A tryptophan at the very end of the target chain marks this site, alongside a proline-containing loop and a few arginines. The target is a bacterial methylated-DNA-protein-cysteine methyltransferase-like protein, and the binder is a nanobody, numbered sequentially. Every structure and binding change here is a computed prediction, not an observation.

Target: MDEFEAIYALVRTIPAGCVLSYGEVGDRVGARPRTVGRAMAHSAEEDQVPWHRVVGSDGTLRVARHSPVLAAEQRRRLEKEGIVFDSRGRVPISFFW

Starting binder: QVQLQESGGGLVQPGGSLRLSCAASGSISSIVVMGWYRQAPGKQRELVAAISNDDRTKYADSVKGRFTISRDNAKNTVYLQMNSLKPEDTAVYYCTAQLSNNPDDYWGQGTQVTVSS

Each round edits the template, meaning the best design so far.

## Round 1: positions 99 and 100

Re: L99K/S100L on this binder, it is predicted to bind more loosely. Both original CDR3 residues only graze target Arg12. A lysine near that arginine could be repelled, but the variant has no reliable pose to check this against.

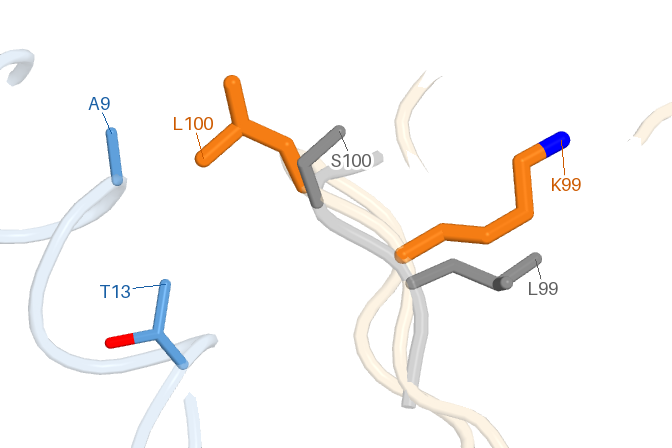
L99K/S100L near target Ala9 and Thr13, with old side chains gray, new ones orange and target residues blue. In every panel, a dashed line is a polar contact in that particular model; the text counts only contacts that most of the models share.

## Round 2: positions 53 and 103

What is modeled in this case is N53D/P103V, and it appears to impair binding severely. Binder Asn53 in CDR2 has no stable contact, and Pro103 in CDR3 just brushes target Gln48. Those contacts don't explain the drop, and the variant's placement is uncertain.

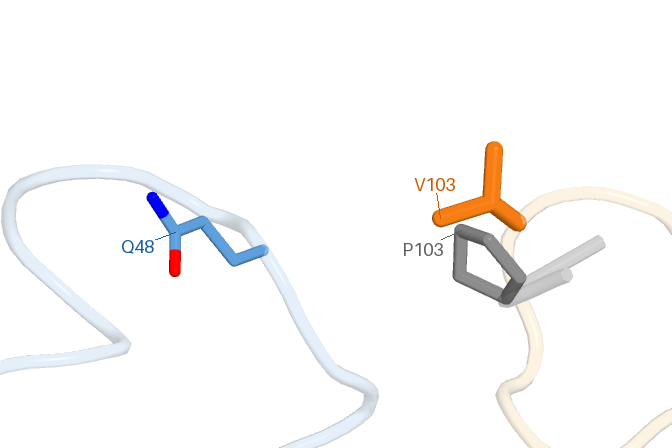
P103V beside target Gln48, overlaid on the template's pose.

## Round 3: positions 57 and 58

Predicted affinity for T57Y/K58P goes far down. In CDR2, Thr57 skims target Trp97, while Lys58 hydrogen-bonds to the backbone of target Ser94 and Phe96 and rests against Phe95 and Trp97. No dependable pose emerges. Proline cannot donate those bonds, though the tyrosine may also hurt.

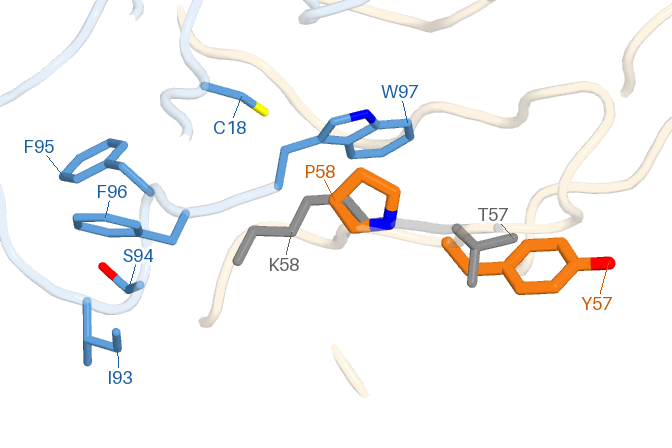
T57Y/K58P by target Ser94, Phe96 and Trp97, overlaid on the template's pose.

## Round 4: positions 52 and 100

Here S52H/S100R sharply lowers predicted binding. Ser52 in CDR2 sits against target Trp97, and Ser100 is at the rim by target Arg12. Histidine may crowd the tryptophan, but with two edits and no settled pose, that is a guess.

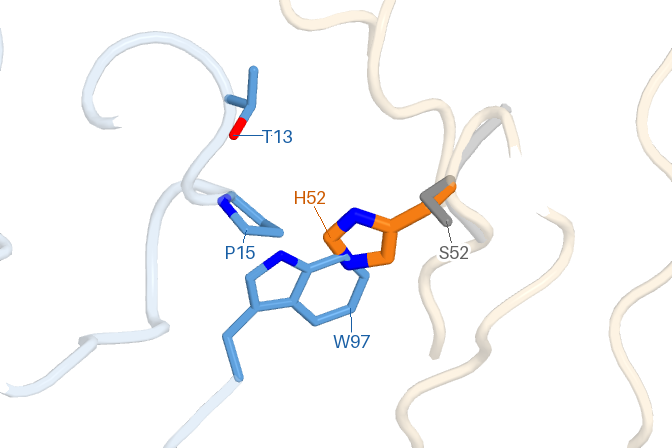
S52H near target Thr13, Pro15 and Trp97, overlaid on the template's pose.

## Round 5: positions 52 and 56

Compared with the template, S52G/R56Q is predicted to bind worse. Both original CDR2 residues lie against target Trp97, and Arg56 also comes close to target Arg28. Relieving that likely repulsion may not repay the lost packing, although the new arrangement is unresolved.

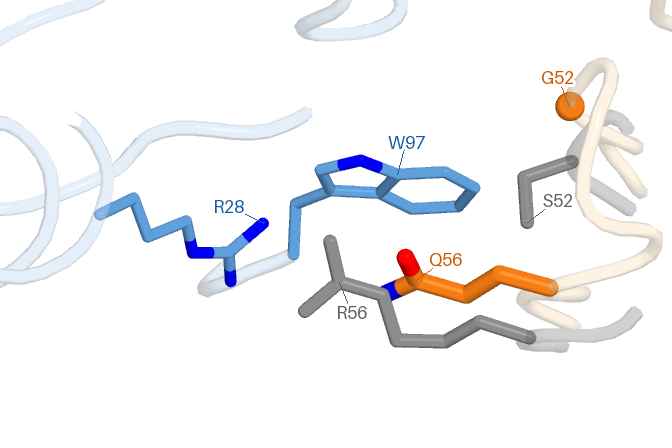
S52G/R56Q with target Arg28 and Trp97.

## Round 6: positions 58 and 99

Re: K58E/L99V, modeled binding is much looser. Leu99 hardly meets the target, so suspicion falls on losing Lys58: a carboxylate cannot donate hydrogen bonds to the carbonyls of target Ser94 and Phe96. There is no trustworthy pose to confirm it.

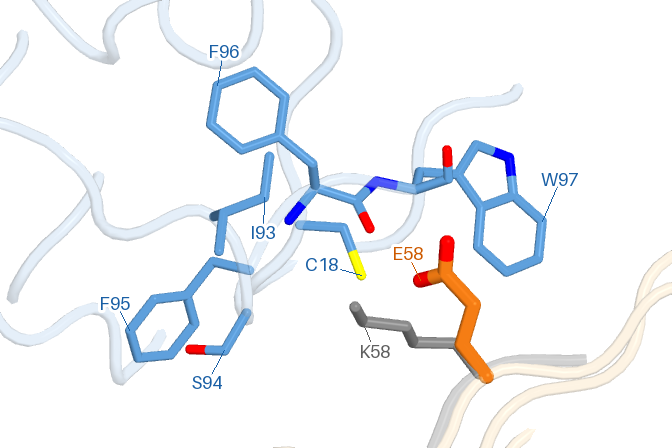
K58E by target Ser94, Phe96 and Trp97, overlaid on the template's pose.

## Round 7: positions 58 and 98

Modeling K58F/Q98M suggests impaired binding. Gln98 in CDR3 hydrogen-bonds to the backbone of target Arg12, Ile14 and Ala16 and lies against Pro15. The variant can't be placed reliably, but both new side chains are nonpolar, so two sets of hydrogen bonds presumably go at once.

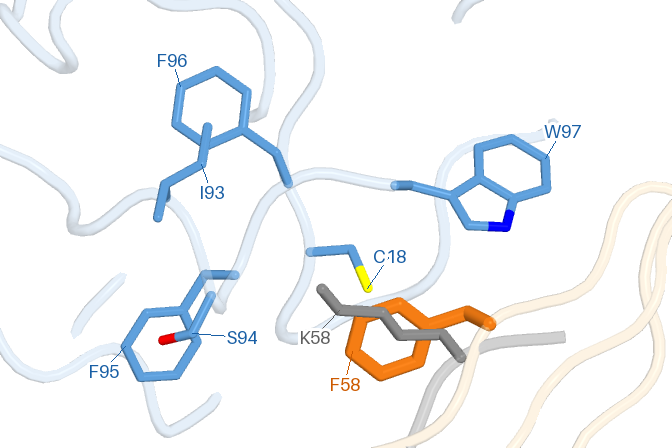
K58F near target Ser94, Phe95, Phe96 and Trp97.

## Round 8: positions 33 and 103

Predicted affinity for V33Y/P103Q falls steeply. Val33 in CDR1 nestles against target Pro15, whereas Pro103 is peripheral. Tyrosine may be too large for that spot, though the pose is uncertain and neither edit is isolated.

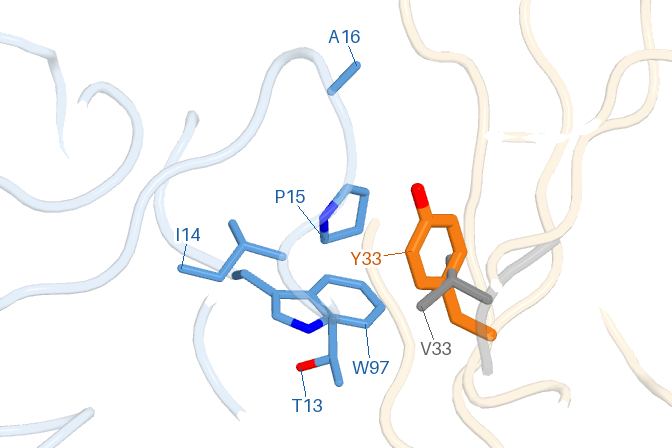
V33Y near target Thr13, Pro15 and Trp97.

## Round 9: positions 100 and 105

Here S100W/D105F greatly lowers computed binding. Asp105 in CDR3 forms a salt bridge with target Arg53, and Ser100 makes only glancing contact. Two large rings may not fit this edge, but no convincing pose shows what happens.

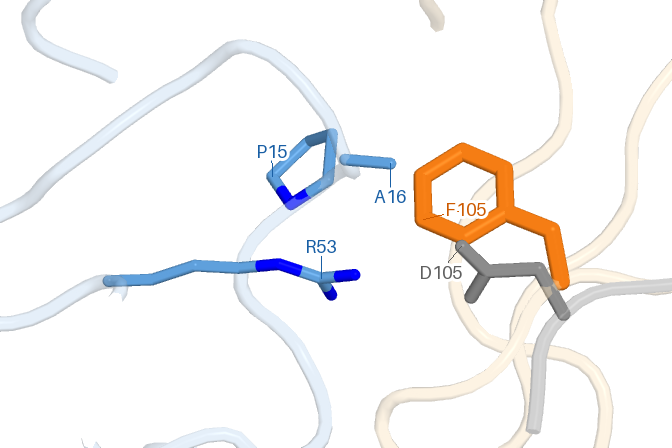
D105F near target Pro15, Ala16 and Arg53, overlaid on the template's pose.

## Round 10: positions 28 and 57

Set against the template, I28T/T57I is predicted to bind better. Binder position 28 in CDR1 has no lasting contact either way, and Ile57 skims target Trp97 just as threonine did. Binder Lys58 even loses its packing on target Phe95, so the contacts don't explain the gain. Both edits join the template.

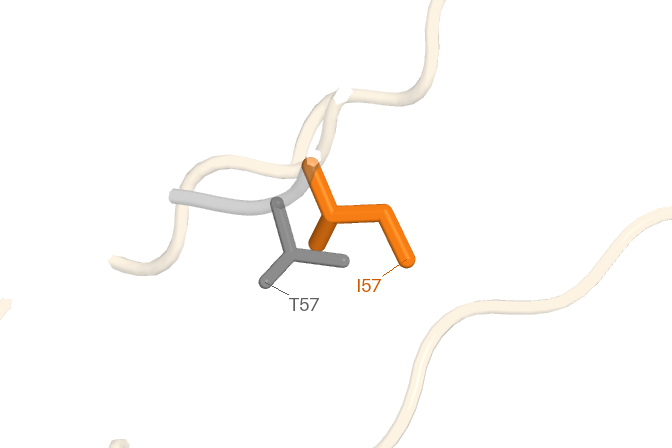
T57I, with no target residue close enough to draw.

## Round 11: position 105

Re: D105E, the prediction is tighter binding. Glutamate keeps the salt bridge to target Arg53. Binder Ala50 picks up contact with target Trp97, and Ser100 gains a backbone hydrogen bond to target Arg12. The extra methylene may let the binder settle more comfortably. Glu105 is carried forward.

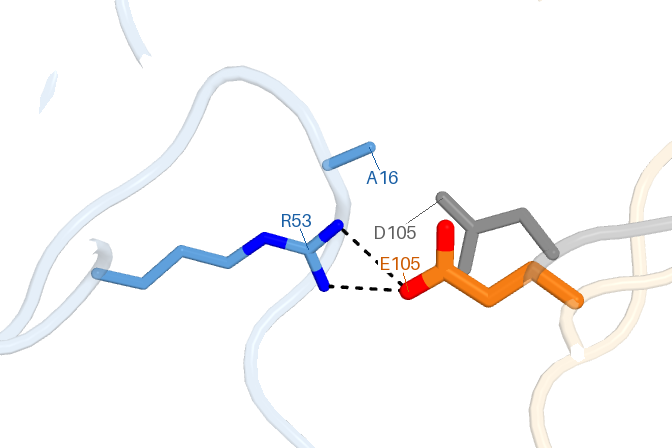
D105E with target Ala16 and Arg53.

## Round 12: positions 57 and 103

What is modeled next is I57T/P103V, and it appears to impair binding heavily. Thr57 loses the light touch on target Trp97. Pro103 contacts target Gln48 in this template, and valine keeps that while adding Val49. This points tentatively at the threonine, though such small contact changes hardly account for so large a drop.

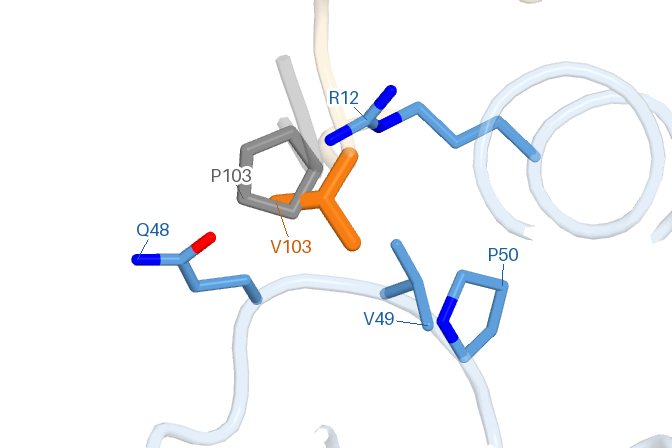
P103V with target Gln48, Val49 and Pro50.

## Round 13: positions 32 and 56

Predicted affinity for V32F/R56G goes down sharply. Val32 in CDR1 leans on target Thr13, and Arg56 on target Trp97. Phenylalanine may crowd the first contact while glycine removes the second, but the variant finds no clear position.

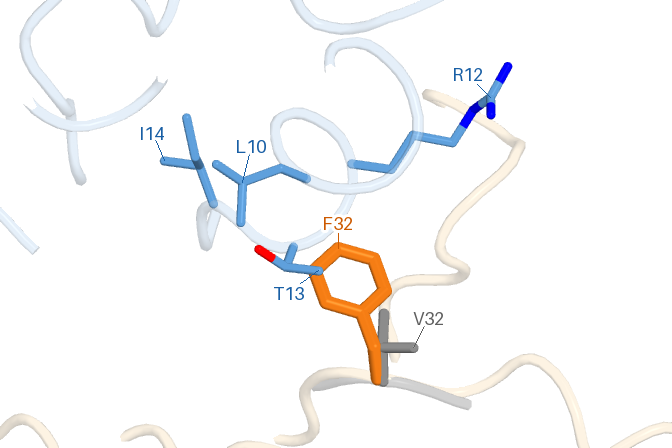
V32F near target Arg12, Thr13 and Ile14, overlaid on the template's pose.

## Round 14: positions 103 and 105

Here P103V/E105V raises predicted binding substantially. Position 103 shifts its packing from target Gln48 to Val49. Val105 gives up the salt bridge and only grazes target Ala16 and Arg53. Meanwhile, framework Tyr37 gains hydrogen bonds to the backbone of target Gly17 and Glu81, plus packing on Glu81. The binder's Ala50 loses target Trp97, and its Gln98 loses the bond to target Arg12.

My inference is that the binder reseats, and Tyr37's new contacts outweigh the losses. P103V was in two poor variants earlier, so the credit belongs to the pair. Both enter the template.

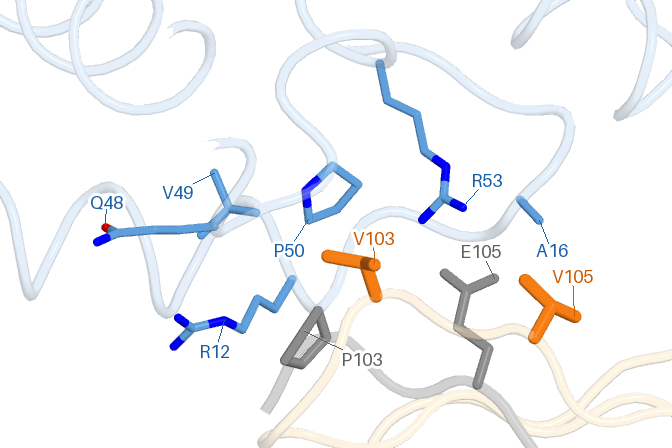
P103V/E105V with target Ala16, Gln48, Val49 and Arg53.

## Round 15: positions 103 and 105

Next to the template, V103I/V105T is predicted to bind far worse. Ile103 reaches target Pro50 as well as Val49, while Thr105 drifts out of contact. Binder Tyr37 loses everything it just gained, and the Ala50 and Gln98 contacts lost last round return. That reversal supports the idea that Tyr37's seating matters.

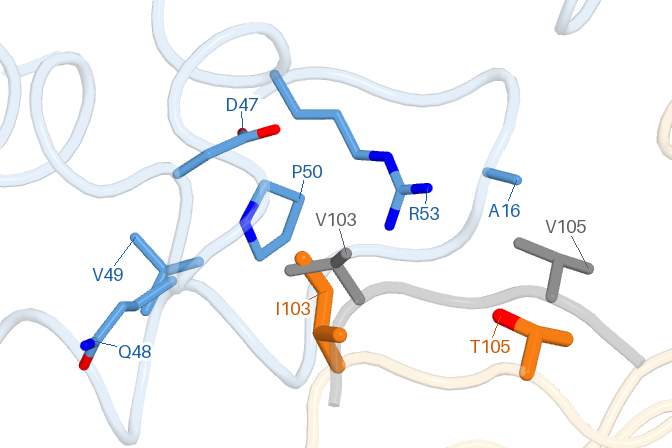
V103I/V105T with target Ala16, Val49, Pro50 and Arg53.

## Round 16: positions 57 and 100

Re: I57L/S100K, modeled binding is tighter. Leu57 makes a backbone hydrogen bond to target Trp97, which isoleucine only brushed, while Lys100 stays as marginal to target Arg12 as serine was. Binder Val103 gains a backbone bond to target Gln48. In exchange, binder Val32 loses target Thr13 and Arg56 loses a bond to Trp97's backbone. Leucine, lacking a beta branch, may let the main chain approach better. Both edits are kept.

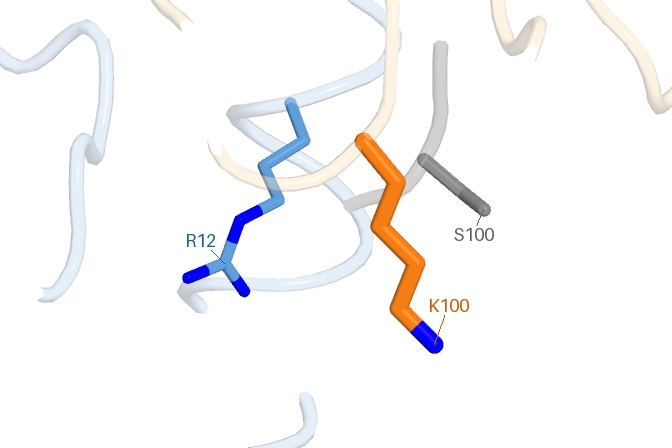
S100K beside target Arg12.

## Round 17: position 57

Modeled alone, L57T appears to impair binding. The backbone hydrogen bond to target Trp97 fades to a light touch. This isolates leucine's advantage over threonine and suggests that the side chain influences where the main chain sits.

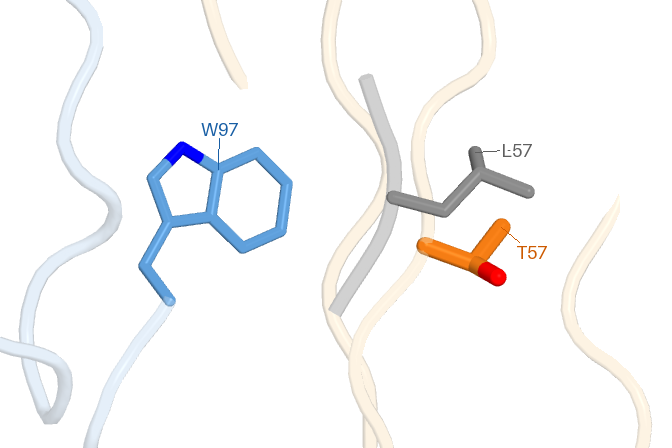
L57T beside target Trp97.

## Round 18: position 53

Predicted affinity for N53H stays about the same. At this CDR2 position, asparagine and histidine both just skim target Thr13, so there seems to be little at stake. The template keeps asparagine.

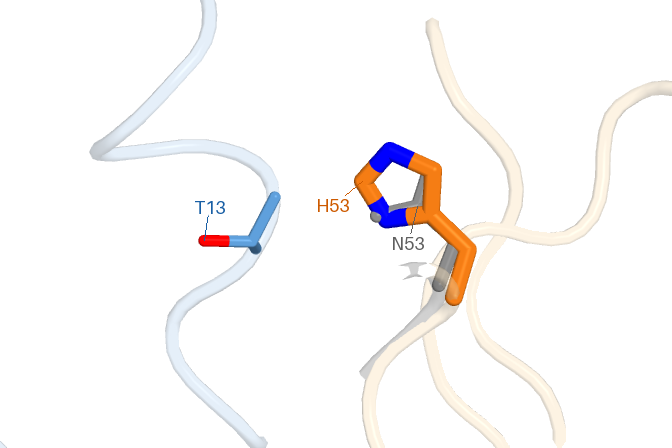
N53H beside target Thr13.

## What this target wants

The best design comes from round 16 and carries I28T/T57L/S100K/P103V/D105V relative to the start. It is predicted to bind far better than the starting nanobody, with a confidently modeled interface.

Final binder: QVQLQESGGGLVQPGGSLRLSCAASGSTSSIVVMGWYRQAPGKQRELVAAISNDDRLKYADSVKGRFTISRDNAKNTVYLQMNSLKPEDTAVYYCTAQLKNNVDVYWGQGTQVTVSS

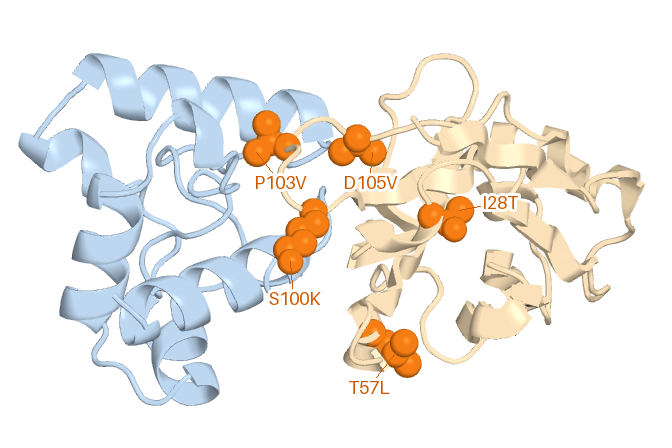
The final complex, with the target pale blue, the binder pale orange and side chains that differ from the start as orange spheres.

The predictions favor hydrogen bonds to the target's exposed backbone. Binder Tyr37 reaches target Ala16, Gly17 and Glu81, Gln98 reaches Ile14 and Ala16, and Lys58 reaches Ser94 and Phe96. Keep donors with that reach at these three positions.

Around target Trp97, the favored binder residues are a small Ser52, long Arg56 and Lys58 side chains, and leucine rather than threonine at 57. Compact Val33 and Ala50 cover target Pro15, and framework Leu47 rests on Gly17. In CDR3, the predictions prefer valines at 103 and 105 together over the salt bridge to target Arg53.

Be wary of replacing binder Lys58, trimming Arg56, or putting rings at 32, 33, 52 or 105. All of these fared badly in the predictions, though always alongside a second edit. Even conservative changes to the valine pair look risky if they pull Tyr37 away from target Gly17 and Glu81.